The target was the heme-degrading monooxygenase HmoA from Actinomycetes.

Target sequence: MALEIALIDVVAGQEEAFEAAYREARRQLTAAGALSIRMTRGIETPTRFVLLVEWDSVETHEAFRAGEGFPIWRGLIGPHFANAPHVEHFNDVEG

Starting nanobody, numbered sequentially along the chain: QVQLQESGGGLVQAGGSLRLSCAASGNSDIFSLMGWYRQAPGKEREFVAAIWSSGRTVYADSVKGRFTISRDNAKNTVYLQMNSLKPEDTAVYYCASGEYGYWGQGTQVTVSS

Structure prediction before any mutation:
């Protein structure tokens, strides 16, 4: 299991449109095998979002990025990006 | 400092053809996945076609068999050949880079009956 973290800065004034676009686009993640999906909005910086997605492996996430769902996902949420998202994967720390 | 510039739009009769171009400038890493999207007035932006640097392509069902996406990596340019155009293809067409969420300003395509 790998946790994807995506730090997304949204163009100021487009936050609500981004959230609406995310609600439509998230089905592409589910269809690609995402085990859980959580989208969060910054309290101190409301234009900043963190997406958390559990995948069974990094390879499953990479398969989504190479698949037909990714352009659909990007086309819905990408217009709202202020800059390139920062994306990394993490393992659980036991305890 | 990524810039995407669309061109090739215009007015065309139904059944006709147009070729759109998208010239990209900036770092080559942002061009691994390039795509075309379109938006008609009062409608949401919709996916048209995408192409990876490997040459692999994907198309929306509404354009399969009529539109062809291609790329010239030496020129950092992506093309959309649009054949058998229909009035419902009328829209502003946008070029996009998939990795960074960069978009061009769009080019108008109008298909008259």

All structures and outcomes were computational predictions, with nothing measured in a laboratory.

In trial 1, the binder changes Ala50→Leu and Tyr100→Phe ranked lower than the starting sequence, which remained the parent sequence. Ala50 in CDR2 had rested against target Pro71, and Tyr100 in CDR3 against target Ala84. The variant could not be placed reliably, so the cause was unclear.

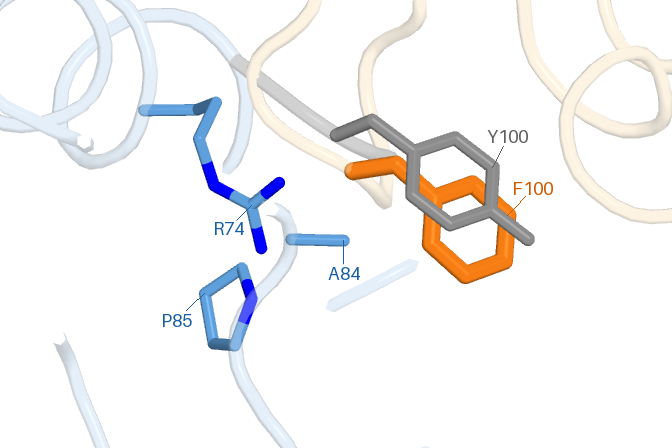
Tyr100→Phe is shown with target Arg74, Ala84 and Pro85 (old side chain gray, new one orange, target residues blue). The close-ups each come from a single predicted structure, whose polar contacts are dashed; the text follows the consensus of the predictions, so the two can differ.

Trial 2 made Glu99→Tyr and Gly101→Pro in CDR3, and the modelled interaction got stronger. Glu99 had only grazed target Arg65 and Arg74, whereas Tyr99 packed against target Arg65 and Phe70 and hydrogen-bonded to the Arg65 backbone. An aromatic ring plausibly suited this surface better than a charge did, although Pro101 also added a contact with target Ala84. Binder Trp103 lost contact with target Gly75. Both changes were carried forward.

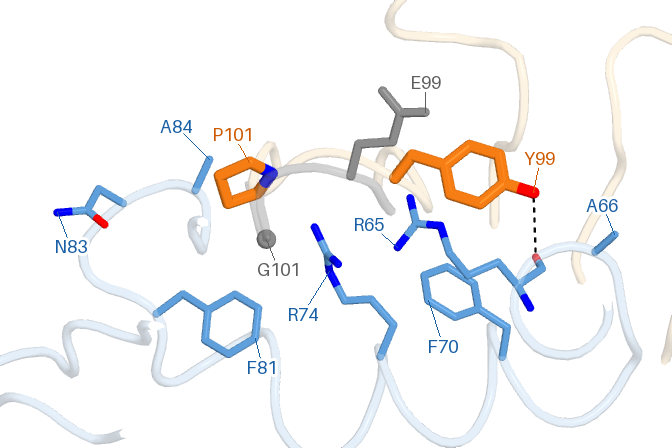
Glu99→Tyr and Gly101→Pro appear with target Arg65, Phe70 and Ala84.

With Arg56→Lys and Gly98→His in trial 3, computed binding went down sharply. Arg56 in CDR2 had hydrogen-bonded to the backbone of target Ala66, and Gly98 in CDR3 had brushed target Phe70 and Arg74. The shorter lysine may have missed that bond, but no dependable complex emerged to show it.

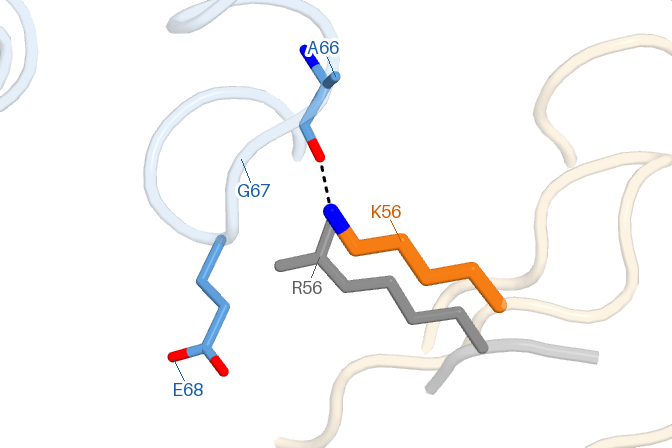
Arg56→Lys is drawn with target Ala66, Gly67 and Glu68.

Trial 4, Trp52→Leu with Tyr99→Asp, was predicted to impair binding severely. Trp52 in CDR2 had covered target Ala66, Gly67 and Pro71, beside the patch held by binder Tyr99. Removing two aromatic rings probably cost much of the packing, though the new arrangement was uncertain.

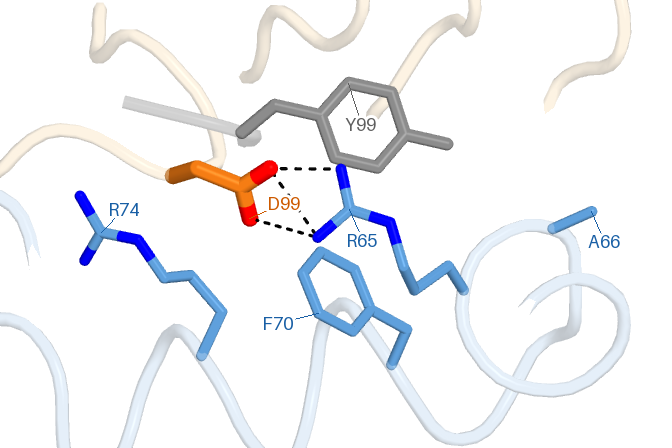
Tyr99→Asp is shown with target Arg65, Phe70 and Arg74.

Tyr99→Lys and Tyr100→His ranked far lower in trial 5. Tyr100 had made only marginal contact with target Arg74, so the loss of Tyr99 seemed the likelier cause. Lysine would also bring positive charge toward target Arg65, but the variant's placement was too doubtful to confirm this.

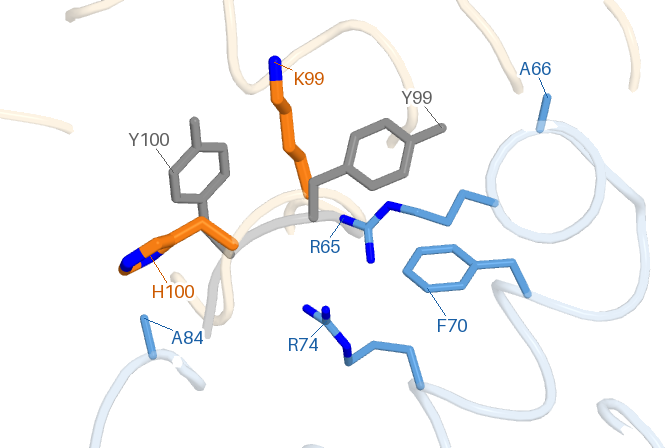
Tyr99→Lys and Tyr100→His appear with target Arg65, Phe70 and Arg74.

In trial 6, Ala50→Val and Tyr100→Leu weakened the modelled interaction. Val50 still met target Pro71, and Leu100 remained peripheral. The backbone of binder Gly98 gained a hydrogen bond to target Arg74 and binder Pro101 reached target Asn83, but framework Phe47 lost target Ile72. Extra bulk at position 50 may have disturbed that neighbouring contact.

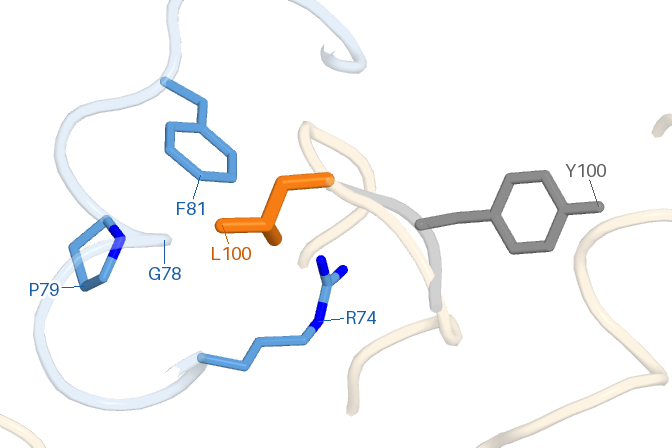
Tyr100→Leu is drawn with target Arg74, Gly78, Pro79 and Phe81.

Trial 7 combined Arg56→Gln with Tyr99→Arg, and computed binding fell steeply. The replaced residues had hydrogen-bonded to the target backbone at Ala66 and Arg65, respectively. Both bonds were presumably at risk, although no reliable binding geometry was obtained.

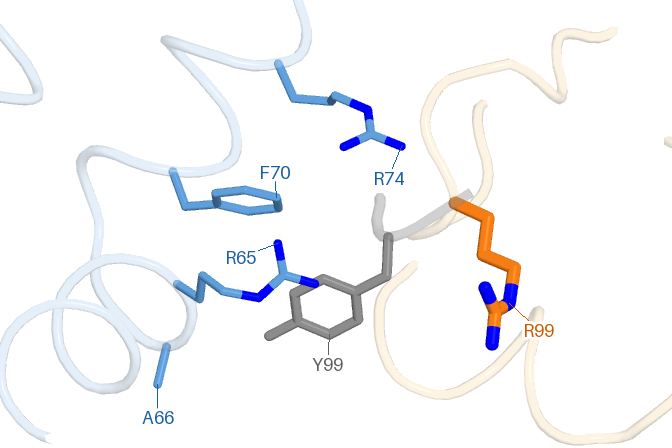
Tyr99→Arg, laid onto the earlier design's pose, appears with target Arg65 and Phe70.

Gly98→Ile and Tyr100→Phe, in trial 8, were predicted to improve binding. Where glycine had hardly reached the target, Ile98 packed against target Phe70, Pro71 and Arg74, and its backbone hydrogen-bonded to Arg74. Binder Pro101 also gained target Phe81. Phe100 made no lasting contact, which suggested that filling the hydrophobic gap at position 98 mattered more, though neither change was tested alone. Both entered the parent sequence.

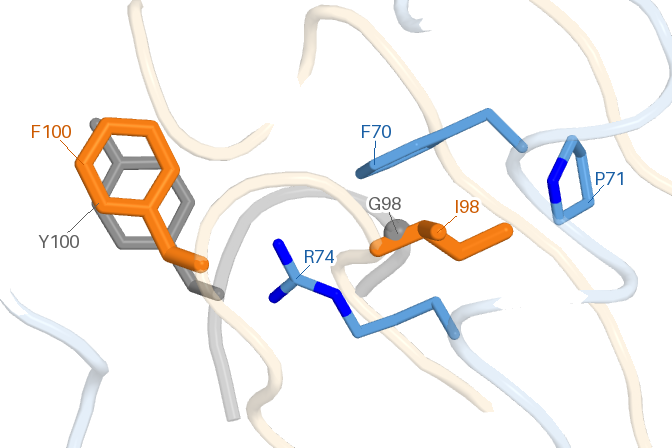
Gly98→Ile and Tyr100→Phe are shown with target Phe70, Pro71 and Arg74.

Trial 9 introduced Ile30→Ser and Pro101→Asn, and the design ranked far higher. Position 30 in CDR1 had no persistent target contact before or after. Pro101 had lain against target Arg74 and Phe81; Asn101 lay against target Arg74 and Gly78 and hydrogen-bonded to the Gly78 backbone. Glycine leaves the main chain accessible, which may have suited a short amide. Binder Trp103 regained target Gly75, while binder Leu33 and Trp52 lost their packing against target Phe70 and Ala66, respectively. Both changes were kept in the new parent sequence.

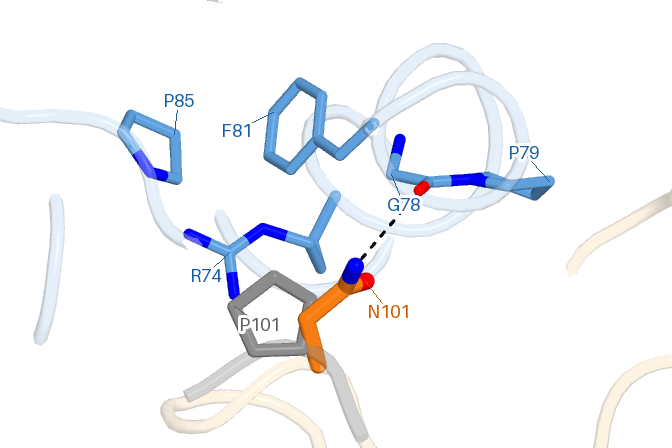
Pro101→Asn is drawn with target Arg74, Gly78 and Phe81.

After Trp52→Met and Asn101→Leu in trial 10, the modelled interaction became much weaker. Met52 touched target Ala66 instead of Gly67. Leu101 added packing against target Phe81, but its nonpolar side chain could not hydrogen-bond to target Gly78, and binder Trp103 lost target Gly75 and Pro79. These losses apparently outweighed the gains, which included binder Leu33 returning to target Phe70.

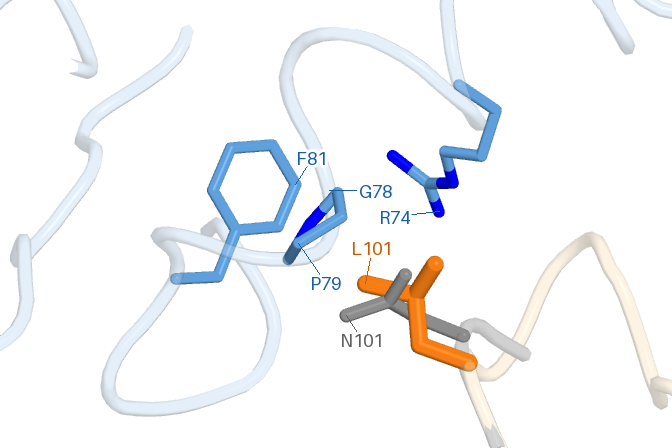
Asn101→Leu appears with target Arg74, Gly78, Pro79 and Phe81.

In trial 11, Trp52→Thr and Val58→Met lowered computed binding. Met58 in CDR2 kept valine's contact with target Glu68, but the small Thr52 no longer reached target Gly67, and binder Ala50 lost target Pro71. A new contact between framework Glu44 and target Leu76 seemingly did not compensate for the thinner CDR2 packing.

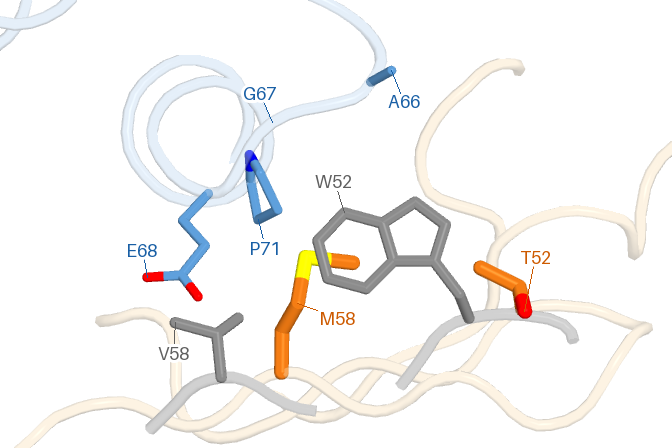
Val58→Met and Trp52→Thr are shown with target Gly67, Glu68 and Pro71.

Trial 12 paired Ile98→Thr with Tyr99→Arg and ranked much lower. Both positions kept their backbone hydrogen bonds to target Arg74 but stopped packing against target Phe70, which binder Leu33 now met. Arg99 also lacked tyrosine's bond to target Arg65 and put a like charge beside it, probably adding repulsion.

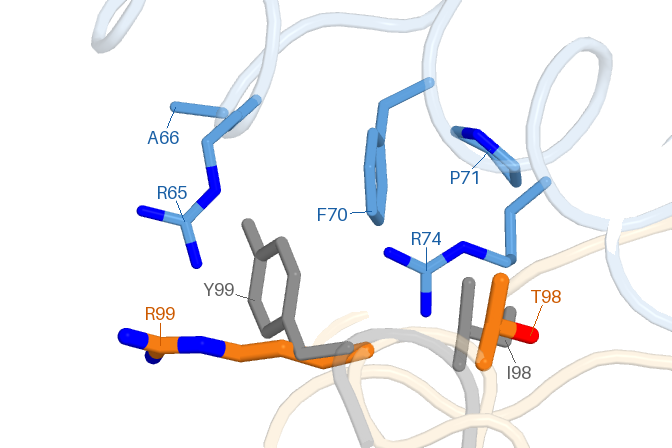
Ile98→Thr and Tyr99→Arg appear with target Arg65, Phe70 and Arg74.

Ile98→Ser and Tyr99→Met, in trial 13, were predicted to impair binding greatly. The original pair had covered target Arg65, Phe70, Pro71 and Arg74. A small serine and a flexible methionine lacking the hydroxyl were unlikely to reproduce that fit, but the predicted complex was too uncertain to read.

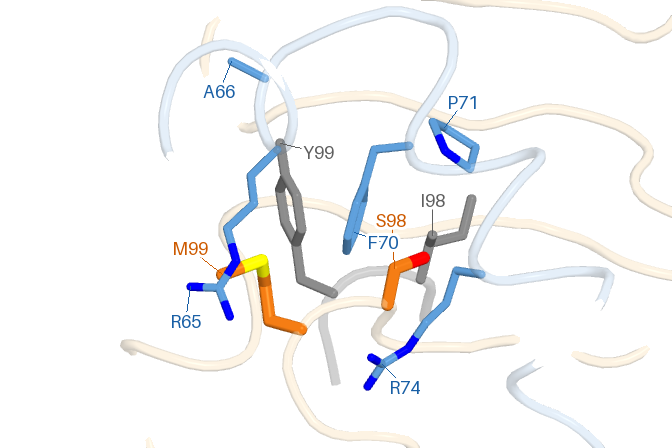
Tyr99→Met and Ile98→Ser are drawn with target Arg65, Phe70 and Pro71.

With Tyr99→Glu and Phe100→Tyr in trial 14, computed binding dropped substantially. Glu99 formed a salt bridge with target Arg65 but gave up tyrosine's packing and its bond to the Arg65 backbone. Position 100 stayed marginal, binder Asn101 lost target Arg74, and binder Leu33 regained target Phe70. Charge pairing appeared to be a poor substitute for the ring.

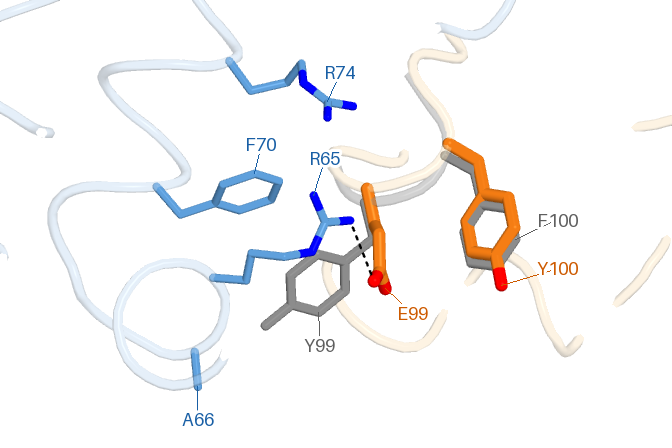
Tyr99→Glu and Phe100→Tyr are shown with target Arg65, Phe70 and Arg74.

Trial 15 made Val58→Ser and Asn101→Gln, leaving the modelled interaction far weaker. Ser58 lost target Glu68, and Gln101 only skimmed target Gly75, with no bond to Gly78. The binder shifted, and its Arg45 and Tyr99 stopped packing against target Pro79 and Arg65, respectively. Glutamine's extra methylene may have misplaced the amide, though the change at position 58 could also have been responsible.

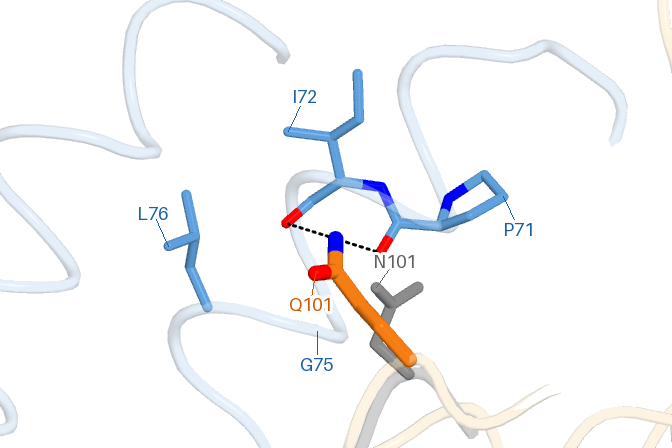
Asn101→Gln, with the old binder laid onto the new pose, appears with target Pro71, Ile72, Gly75 and Leu76.

In trial 16, Ile98→Leu and Tyr99→Gln ranked far below the parent sequence. Leu98 retained target Pro71 and Arg74 but not Phe70, and Gln99 made only glancing contacts. Binder Leu33 again met target Phe70, apparently an inadequate replacement for the CDR3 packing.

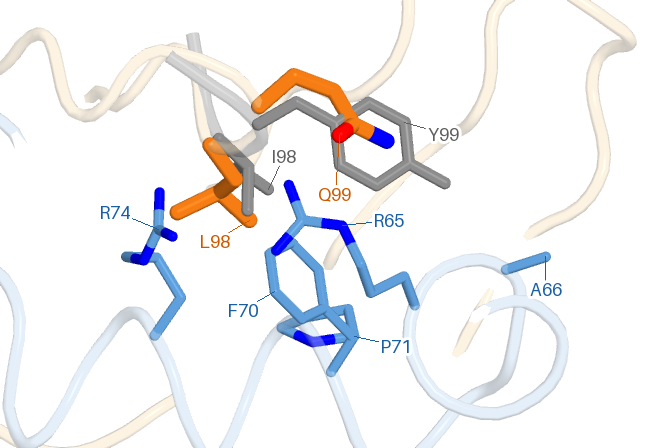
Ile98→Leu and Tyr99→Gln are drawn with target Arg65, Phe70 and Pro71.

Trial 17, Leu33→Trp with Phe100→Asp, sent computed binding down markedly. Where leucine in CDR1 had touched lightly, Trp33 packed against target Ala66, Phe70 and Pro71, but binder Trp52 lost target Gly67. Asp100 had no stable partner. Crowding between the tryptophans was possible, but the contacts did not explain so large a drop.

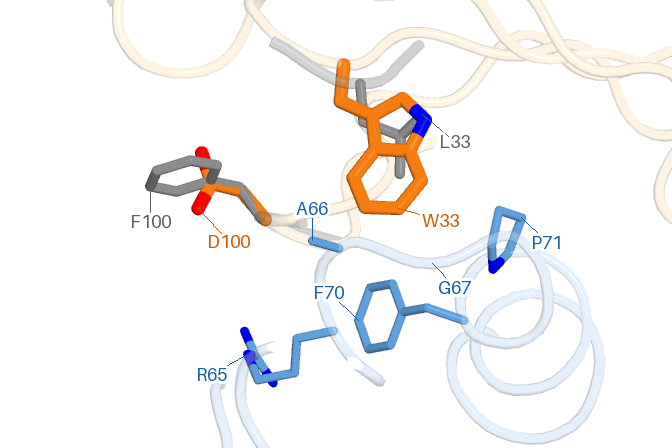
Leu33→Trp and Phe100→Asp appear with target Ala66, Gly67, Phe70 and Pro71.

Tyr99→Asp and Asn101→Ser greatly weakened the modelled interaction in trial 18. Like glutamate, Asp99 traded aromatic packing for a salt bridge with target Arg65. Ser101 touched target Phe81 but was perhaps too short to bond to target Gly78. Binder Trp103 lost target Gly75, binder Trp52 moved from target Gly67 to Ala66, and binder Leu33 regained target Phe70.

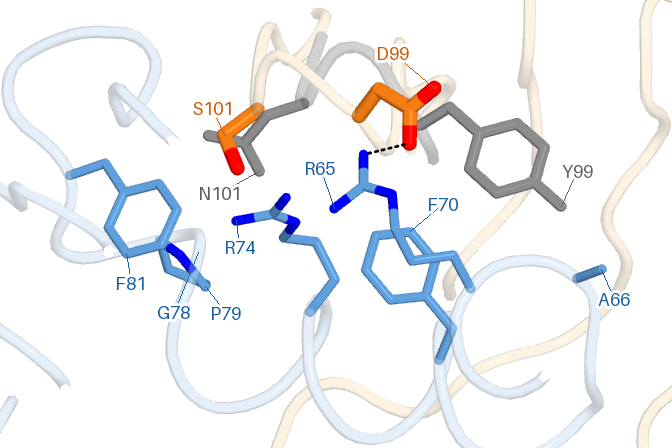
Tyr99→Asp and Asn101→Ser are shown with target Arg65, Gly78 and Phe81.

In trial 19, Trp52→Leu and Val58→Tyr were predicted to impair binding strongly. Leu52 lost its hold on the target, while Tyr58 packed against target Gly67 and Glu68 and took over the Ala66 backbone hydrogen bond from binder Arg56. Binder Trp103 lost target Gly75. The tyrosine thus seemed to replace existing contacts rather than add any.

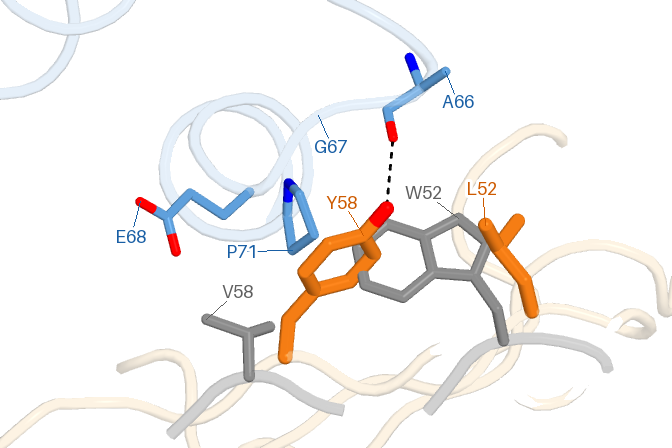
Val58→Tyr and Trp52→Leu are drawn with target Ala66, Gly67 and Glu68.

The best design came from trial 9 and carried Ile30→Ser, Gly98→Ile, Glu99→Tyr, Tyr100→Phe and Gly101→Asn. It ranked far above the start, with a confidently predicted interface.

Final sequence: QVQLQESGGGLVQAGGSLRLSCAASGNSDSFSLMGWYRQAPGKEREFVAAIWSSGRTVYADSVKGRFTISRDNAKNTVYLQMNSLKPEDTAVYYCASIYFNYWGQGTQVTVSS

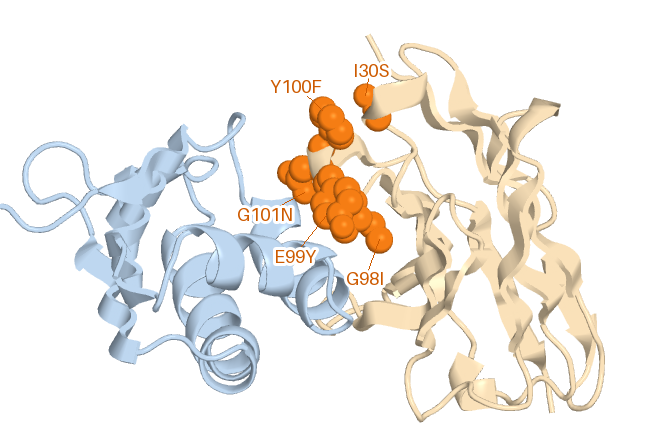
The whole final complex is shown with the target pale blue, the binder pale orange and side chains that differ from the start as orange spheres.

Overall, the predictions favored a binder that covered the target's largely helical stretch from Arg65 to Pro79 and hydrogen-bonded to its backbone. Because changes came in pairs, individual preferences remained inferences. In CDR3, these were a branched hydrophobic Ile98 against target Phe70, Pro71 and Arg74, an aromatic, hydrogen-bonding Tyr99 against target Arg65 and Phe70, and a short amide, Asn101, at target Gly78. In CDR2, the favored set was a small Ala50, a broad Trp52, a compact Val58 and a long, positive Arg56, which bonded to target Ala66 and formed a salt bridge with target Glu68. Framework Tyr37, Arg45, Phe47 and Trp103, never varied, completed the interface over target Pro71, Ile72, Gly75 and Pro79. The predictions disfavored charged or flexible replacements for binder Tyr99, even those forming a salt bridge, as well as smaller residues at position 52, added bulk at 33 or 50, and loss of the hydrogen bond from position 101.